# Mutating a nanobody against a YcgL domain protein

A histidine sits on a loop of the YcgL domain-containing protein D6721_03960, from Gammaproteobacteria, right beside an arginine. The site around it includes helices bearing glutamines and another arginine, a strand with a tyrosine and a leucine, and loop prolines. A script mutated a nanobody against this surface, building each candidate on the running best. Every structure here came from a model, and the effects on binding were predicted from those structures, not measured.

Target sequence: MVAGAPGWPGDVRGRREAVTEPAEARLQCVVYKGRRHPDVYLYLREGAAFTCVPEGLLRALGPLEAVLHLELHPGRRLAQADVRQVLHQLRTQGYYLQLPPQKTSL

Starting nanobody: QVQLQESGGGLVQPGGSLRLSCAASGSLADIALNGWYRQPPGKQREWVATIVGDTNTNYADSVKGRFAISRDNAKNTVYLQMNDLKPEDTAVYYCNALSEESLSWGQGTQVTVSS

Predicted starting complex, target first:
């Protein structure tokens, strides 16, 4: 695991032992990294099968490696996404795909 | 080695509409994901919309209900329909494509929303 890399899901702030959120707002997921695109992360809802991910997307990512287990809730801050959007996609389709951050050079 | 070519940008009045196109070229037969991004003047490039497969679409909050991403698989072309345009939508719009080989970006097309 490479901690602290740009775009790394574990690079978010605010992940602390939090006060209790409503139980139905919390969602466990596993974050994967594909060998073909090391800057792209696939979040999979815990308990979801990889068959919920379009086969072409799995093929494009290549072999997957689990790199982080996350608990998500509406109060959690994510570096590159609105956590409520991420929760919605994980609940409705079982997965969420995070593309690398915008690259700008001076 | 996917090559992407955006088109359809231009000058439009507030409230107007534009449709952007992103044609993929080269040897890519299987694009897994397409996205649209934009870079407003003096700001960093920001995410706008993504489509995975045929119907899995997601949008930034600032464009939900106004923009629609779609994909024509026979033409390897992705569209961004932009309705109810606002001055804040002024930006260079870029498409990208994720395939087994690469995550590729187009060269961009300018959209200017101005009175």
């Amino acid at each position: 695991m490479v901690a602290g890399a740009p775009g790394w899901p574990g690079d978010v702030r605010g992940r602390r032992e939090a006060v209790t959120e409503p139980a139905e707002a919390r969602l466990q997921c596993v974050v994967y990294k594909g060998r073909r695109h090391p800057d792209v992360y696939l979040y999979l809802r815990e308990g979801a099968a990889f068959t919920c991910v379009p086969e072409g997307l799995l093929r494009a990512l290549g072999p997957l490696e689990a790199v982080l287990h996350l608990e998500l809730h509406p109060g959690r801050r994510l570096a590159q996404a609105d956590v409520r959007q991420v929760l919605h996609q994980l609940r409705t389709q079982g997965y969420y795909l995070q593309l690398p951050p915008q690259k700008t050079s001076l | 080695q996917v090559q992407l070519q955006e088109s359809g940008g231009g000058l439009v009045q507030p409230g107007g509409s534009l449709r952007l196109s992103c044609a993929a070229s080269g040897s890519l037969a299987d694009i897994a994901l397409n996205g649209w991004y934009r870079q407003p003047p003096g700001k960093q490039r920001e995410w706008v919309a993504t489509i995975v497969g045929d119907t899995n679409t997601n949008y930034a909050d600032s464009v939900k209900g106004r923009f629609a991403i779609s994909r024509d698989n026979a033409k390897n072309t992705v569209y961004l329909q932009m309705n109810d345009l606002k001055p804040e939508d002024t930006a260079v719009y870029y498409c990208n494509a994720l395939s087994e080989e690469s995550l590729s970006w187009g060269q961009g097309t300018q959209v200017t929303v101005s009175s």

Numbering runs sequentially along each chain and follows no antibody scheme. In the starting model, the nanobody's CDR3 loop met the target's His37 through Leu98 and Ser99, its Arg36, Arg59 and Ala60 through Glu100, and its Pro100 through Leu103. Val52 in CDR2 rested on target Pro54, while framework residues Arg45 and Trp47 lay against target Gln102 and Gln85, respectively.

## Asn58Ser/Ser99Tyr/Ser102Asn

The Asn58Ser/Ser99Tyr/Ser102Asn variant looked like a much worse binder than the running best in the predictions. Ser99 had made a backbone hydrogen bond to target His37, while Asn58 in CDR2 and Ser102 in CDR3 only grazed target Gln89 and His37, respectively. The model could not place the variant reliably. A bulky tyrosine may have crowded CDR3, but the three mutations cannot be separated.

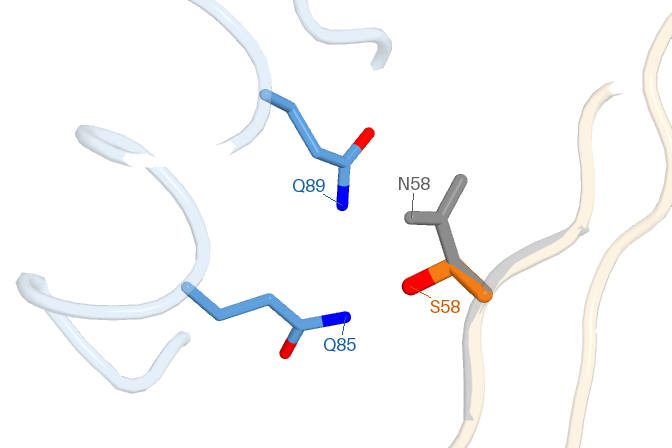
Asn58Ser laid onto the earlier pose near target Gln85 and Gln89, with the old side chain gray, the new one orange and target residues blue. Only one of the repeated predictions is pictured each time, with dashes for its possible hydrogen bonds; a bond that most other predictions lack is treated as absent in the text.

## Leu98Ser

Relative to the running best, Leu98Ser seemed to strongly disfavor computed complex formation. Leu98 in CDR3 had packed against target His37, and with serine there, no dependable pose emerged. A small polar side chain probably could not replace the greasy surface that leucine offered the histidine ring.

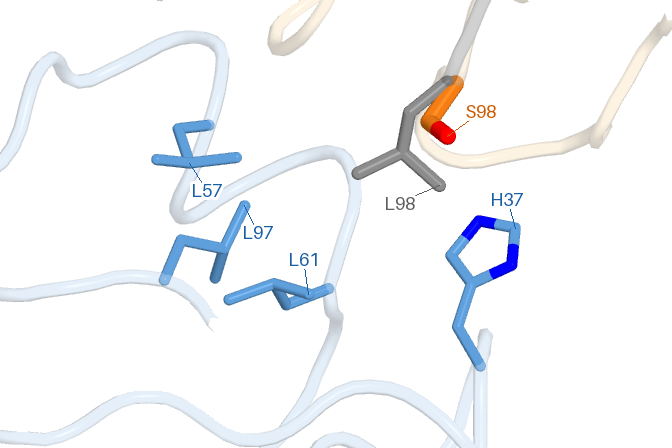
Leu98Ser laid onto the earlier pose, with target His37, Leu57, Leu61 and Leu97.

## Ser99Leu/Leu103Gln

In our computational screen, Ser99Leu/Leu103Gln was predicted to weaken binding sharply. The pair put a larger, nonpolar residue where serine had bonded to target His37, and a polar amide where leucine had covered target Pro100. Either could have unsettled CDR3, and the model found no convincing arrangement.

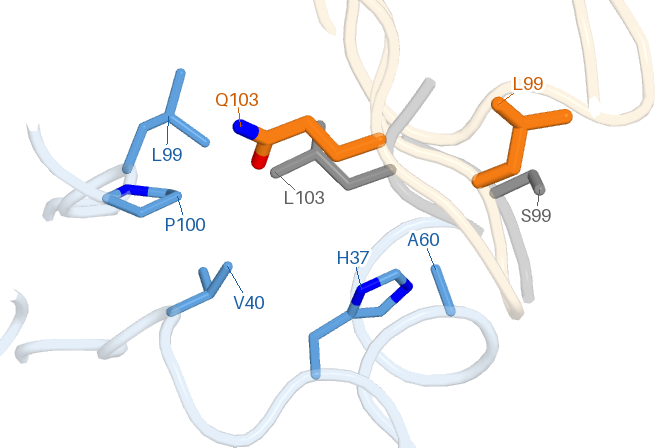
Ser99Leu and Leu103Gln, with target His37, Val40, Ala60, Leu99 and Pro100.

## Asp30Ser/Leu33Pro/Val52Leu

Per the model, binding after Asp30Ser/Leu33Pro/Val52Leu moved downward. In CDR1, Asp30 had no lasting contact and Leu33 just brushed target Leu97, whereas Val52 sat on target Pro54. The variant's pose was uncertain. Proline may have distorted CDR1, or leucine may have been too long for valine's spot.

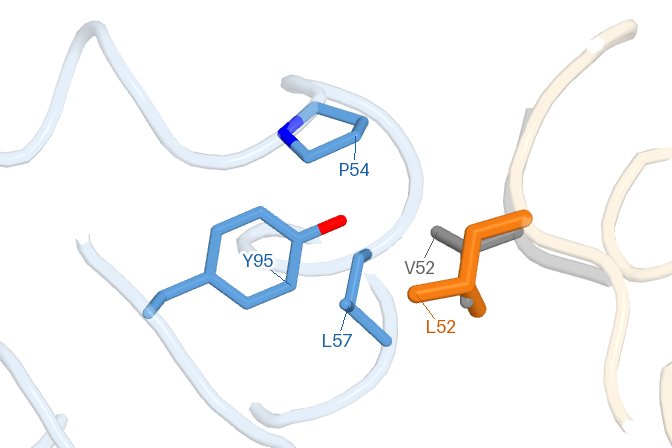
Val52Leu laid onto the earlier pose, with target Pro54, Leu57 and Tyr95.

## Ser99Val

The Ser99Val variant looked, by prediction, like a far worse binder than the running best. Serine's hydrogen bond to target His37 involved backbone, yet this modest side-chain change alone left the model unable to settle on a complex. Valine is nonpolar and branches close to the main chain, so it may have disturbed the loop shape behind that bond.

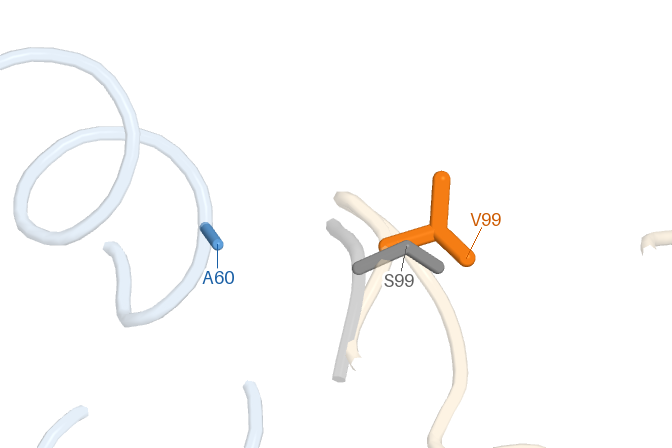
Ser99Val, with target Ala60.

## Val52Leu/Asn58Gly

Val52Leu/Asn58Gly seemed to heavily disfavor the modelled complex relative to the running best. It lengthened the side chain on target Pro54 and removed the one skimming target Gln89, and no trustworthy pose resulted. Val52Leu had again come with a partner, so its own cost remained unknown.

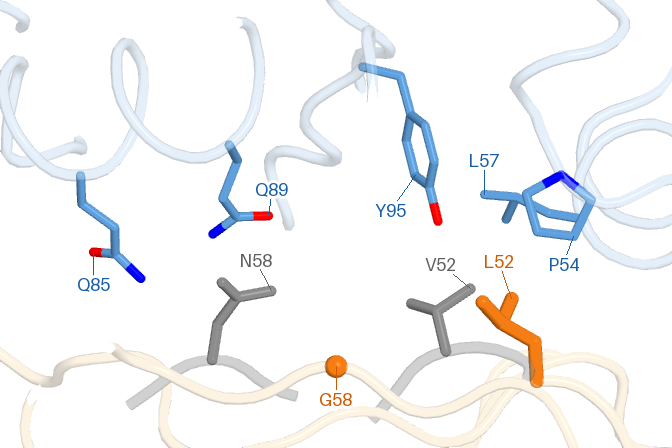
Val52Leu and Asn58Gly, with target Pro54, Leu57, Gln85, Gln89 and Tyr95.

## Asn58Asp/Ser102Gly

Our screen predicted that Asn58Asp/Ser102Gly would greatly weaken binding. Both original residues had been marginal contacts, with target Gln89 and His37 respectively, and the variant could not be positioned with any certainty. Aspartate lacks asparagine's hydrogen-bond donor and glycine loosens a loop, but such faint contacts do not explain so large a drop.

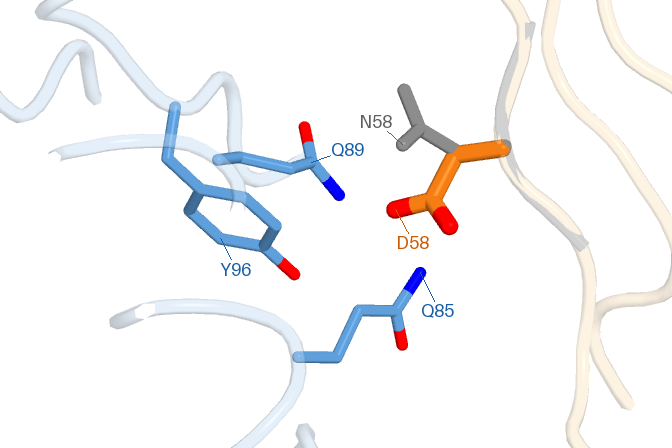
Asn58Asp laid onto the earlier pose, with target Gln85, Gln89 and Tyr96.

## Leu33Asp/Ser102Pro/Leu103Glu

After Leu33Asp/Ser102Pro/Leu103Glu, modelled binding moved steeply downward. Acids replaced leucines that had grazed target Leu97 and packed on target Pro100, while proline constrained CDR3 near target His37. No clear binding mode remained. Charges are costly to bury against nonpolar groups, which is one plausible cause.

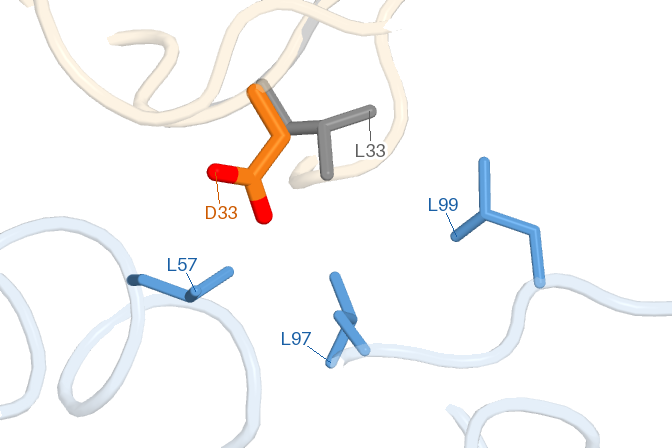
Leu33Asp laid onto the earlier pose, with target Leu57, Leu97 and Leu99.

## Asp30Tyr/Leu98Tyr

The Asp30Tyr/Leu98Tyr variant looked like a much poorer binder in the model, which could not place it securely. Asp30 had made no persistent contact, so suspicion fell on Leu98, the partner of target His37. Tyrosine may have been too large there, though this pair did not test it alone.

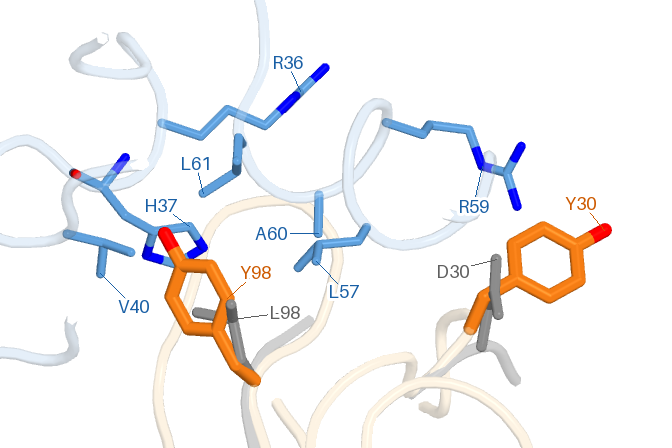
Asp30Tyr and Leu98Tyr laid onto the earlier pose, with target residues including Arg36, His37, Leu57 and Leu61.

## Glu100Phe

Relative to the running best, Glu100Phe seemed to disfavor complex formation in the calculations. Glu100 had lain against target Arg36, Arg59 and Ala60, forming a salt bridge with Arg59. Phenylalanine gave no reliable pose. An aromatic ring can stack on arginine, but it cannot balance the positive charge, which was probably the more useful job here.

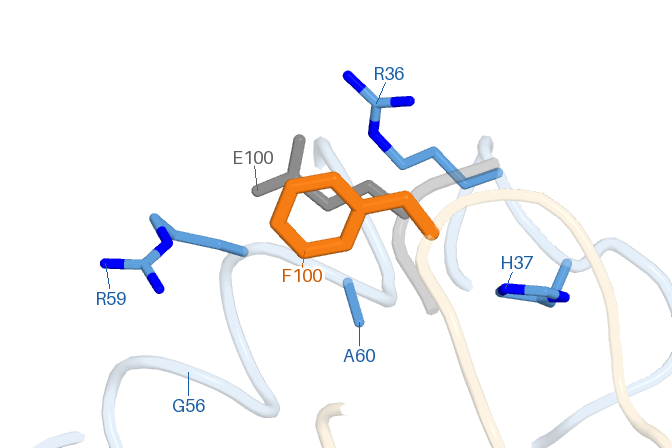
Glu100Phe, with target Arg36, His37, Gly56, Arg59 and Ala60.

## Asn58Lys

In our computational screen, Asn58Lys was predicted to leave binding about unchanged. Where asparagine had skimmed target Gln89, the longer lysine reached target Gln93 and packed against it. A flexible side chain with a polar tip evidently could fit beside these glutamines, but it brought no advantage and was not kept.

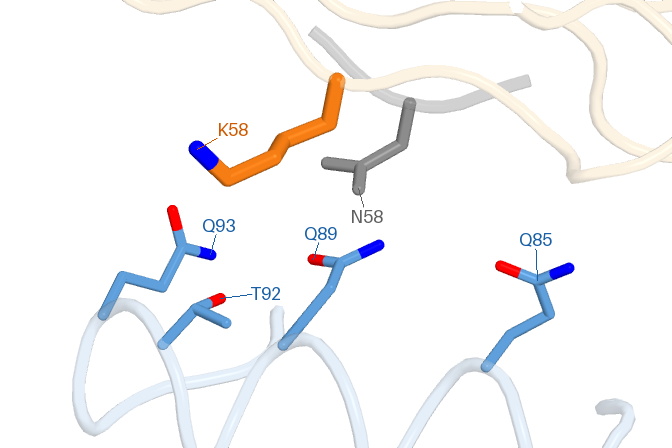
Asn58Lys, with target Gln85, Gln89, Thr92 and Gln93.

## Ala29Ser/Thr55Ser

Per the model, binding after Ala29Ser/Thr55Ser moved upward, and this candidate became the running best. Neither position, in CDR1 and CDR2 respectively, held a steady target contact before or after, so any effect was presumably indirect.

In the new model, the nanobody's Asn58 packed on target Gln89 and hydrogen bonded to Gln93. Its Glu100 formed salt bridges with target Arg36 and Arg59, along with a backbone hydrogen bond to His37.

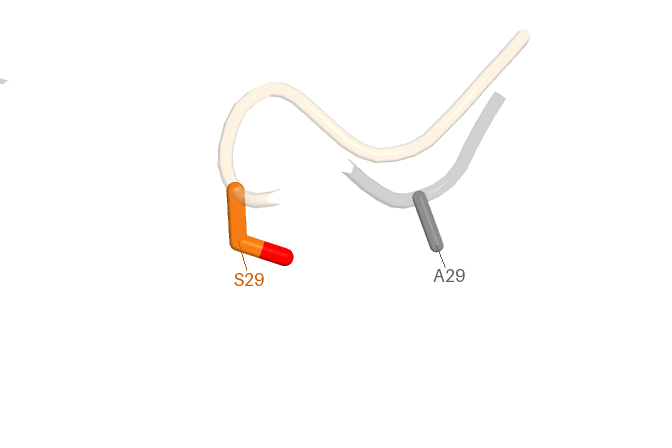
Ala29Ser with the old nanobody laid onto the new pose, and no target residue close enough to draw.

## Val52Trp/Ser99Lys/Glu100Asp

The Val52Trp/Ser99Lys/Glu100Asp variant looked like a far worse binder than the running best, as computed. It put a large ring at the contact with target Pro54, added a positive charge at the position bonded to target His37, and shortened the acid that bridged the target's arginines. The model found no firm pose. Crowding, repulsion and lost reach were all possible.

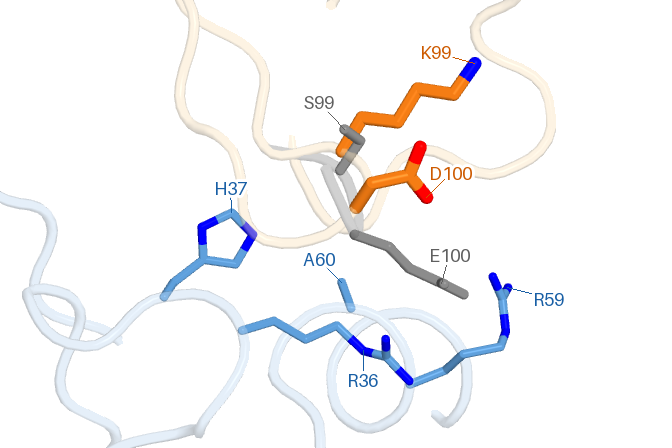
Ser99Lys and Glu100Asp laid onto the earlier pose, with target Arg36, His37, Arg59 and Ala60.

## Asn58Gly/Ser102Thr

Asn58Gly/Ser102Thr seemed to strongly disfavor the predicted complex, whose geometry became unclear. Glycine removed the side chain that now lay on target Gln89, at a position bonded to target Gln93. Threonine added a methyl group where serine had barely reached target His37. The glycine looked the likelier cause, though it was not isolated.

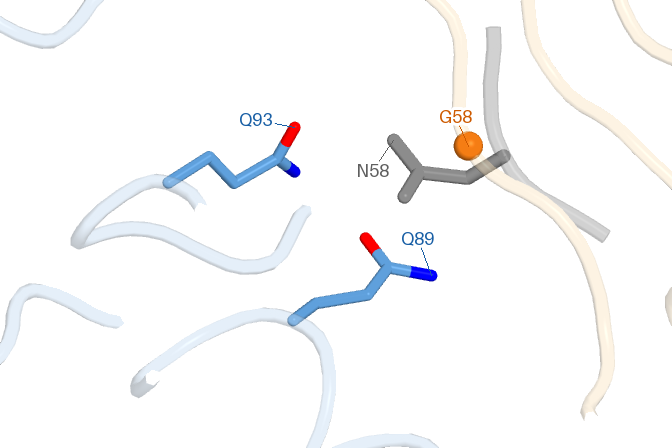
Asn58Gly, with target Gln89 and Gln93.

## Asn58His/Glu101Asn

In the screen, Asn58His/Glu101Asn was predicted to weaken binding severely. Histidine brought a rigid ring to the contact with target Gln89 and Gln93, and asparagine removed a negative charge from a CDR3 position that lightly touched target His37. Without a credible pose, neither could be singled out.

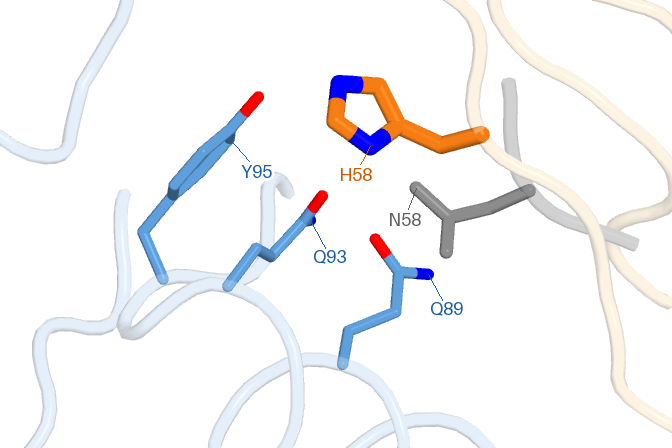
Asn58His, with target Gln89, Gln93 and Tyr95.

## Ser99Asp

Per the model, binding after Ser99Asp moved sharply upward, making this the running best. Aspartate kept the backbone hydrogen bond to target His37. Elsewhere, the nanobody's Asn56 gained a hydrogen bond to target Tyr95, while Glu100 lost its backbone bond to His37 and its salt bridge with Arg59.

That exchange does not obviously explain so large a gain. Aspartate is short and polar like serine, and unlike the valine, leucine, tyrosine and lysine tried here. Its charge may also have suited the arginine-bearing surface, although it formed no salt bridge of its own.

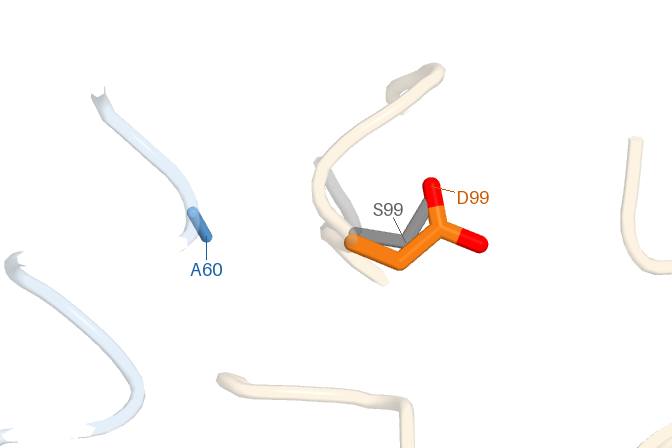
Ser99Asp, with target Ala60.

## Asp54Glu/Thr57Ile/Glu101Asp

The Asp54Glu/Thr57Ile/Glu101Asp variant looked like a better binder in the predictions and took over as the running best. CDR2 positions 54 and 57 had no steady target contact in either form, and Asp101 brushed target His37 just as glutamate had. The nanobody's Asn56, between the CDR2 mutations, gained packing against target Tyr95. A subtle adjustment of that loop may have helped, but no single mutation could take the credit.

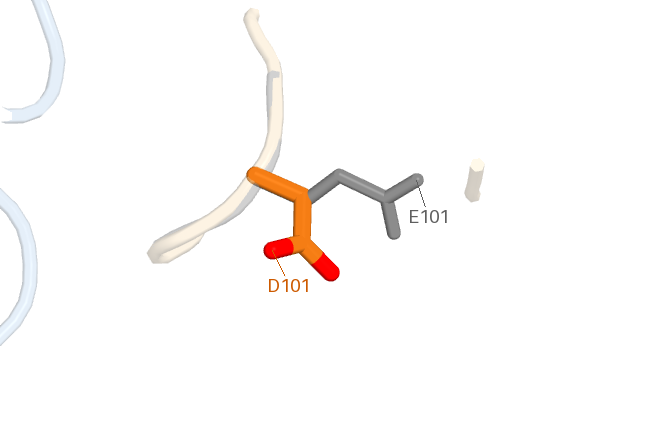
Glu101Asp, with no target residue close enough to draw.

## Asn58Gln

Relative to the running best, Asn58Gln seemed to strongly disfavor computed complex formation. Glutamine kept asparagine's packing on target Gln89 and hydrogen bond to Gln93, and it added packing on Gln93 and a bond to target Thr92. However, the nanobody's Asn56 stopped packing against target Tyr95.

The longer amide may have won its local contacts by displacing CDR2. Length alone was not a full explanation, since lysine had been tolerated in the starting design.

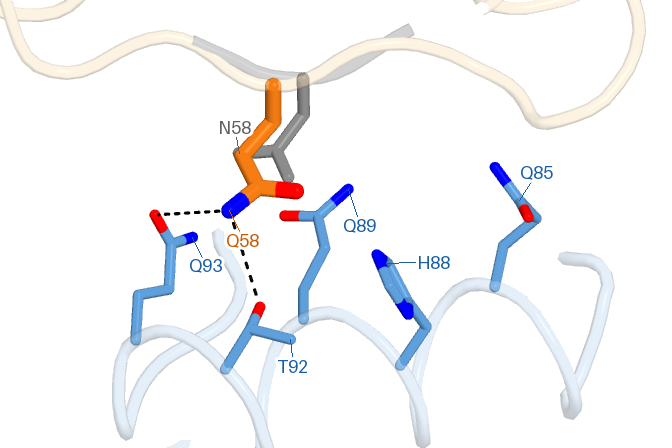
Asn58Gln, with target Gln85, His88, Gln89, Thr92 and Gln93.

## Glu100Leu

In our computational screen, Glu100Leu was predicted to weaken binding. Leucine packed on target Arg36, Arg59 and Ala60 as glutamate had, and it added a backbone hydrogen bond to Arg36, while the nanobody's Asp101 gained a salt bridge with that arginine. The contacts therefore did not account for the decline. Together with Glu100Phe, it suggested that a negative charge was useful here even without a direct salt bridge.

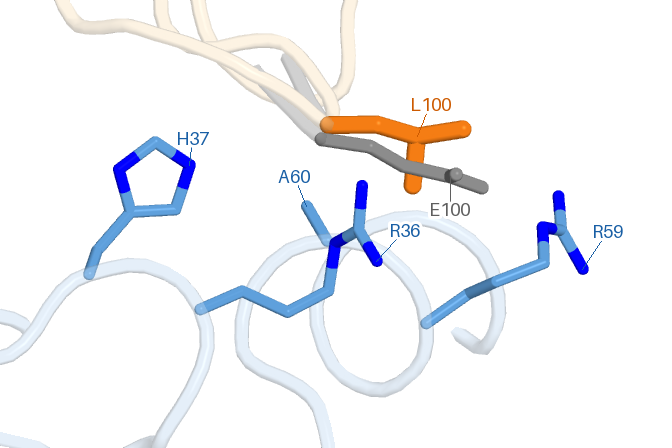
Glu100Leu, with target Arg36, His37, Arg59 and Ala60.

## The final design

The best design overall carried Ala29Ser/Asp54Glu/Thr55Ser/Thr57Ile/Ser99Asp/Glu101Asp. It was predicted to bind far better than the starting nanobody, and its interface was modelled with confidence.

Final sequence: QVQLQESGGGLVQPGGSLRLSCAASGSLSDIALNGWYRQPPGKQREWVATIVGESNINYADSVKGRFAISRDNAKNTVYLQMNDLKPEDTAVYYCNALDEDSLSWGQGTQVTVSS

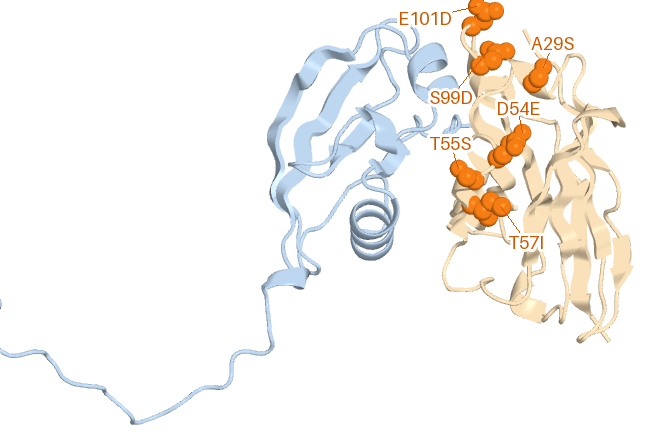
The final complex, with the target pale blue, the nanobody pale orange and the side chains that differ from the start as orange spheres.

## What this target wants from a binder

Around the target's His37, Arg36 and Arg59, the predictions favored a CDR3 with leucine at 98 to pack on the histidine, aspartate at 99 making a backbone hydrogen bond to it, and glutamate at 100 against the arginines. Serine at 98, valine at 99, and phenylalanine or leucine at 100 each lowered predicted binding on their own.

In CDR2, the favored design had Val52 on target Pro54 and Leu57, Asn56 on target Pro54 and Tyr95, and Asn58 on target Gln89 and Gln93. Contact with Tyr95 grew in the last two improvements and shrank with Asn58Gln, so it seems worth protecting. The predictions argued against glutamine at 58 despite its extra contacts. Larger residues at 52 fared poorly too, though only in combinations.

The nanobody's Leu103 covered target Leu99 and Pro100, and a nonpolar side chain seems the safer choice there, although polar replacements were never tried alone. Its Ala32 on target Leu57, Trp47 on target Gln85, and Arg45 and Trp105 on target Gln102 completed the interface and were never varied. Overall, the predictions favored keeping the nonpolar contacts, facing the arginines with acids, and making mostly conservative changes in the surrounding loops.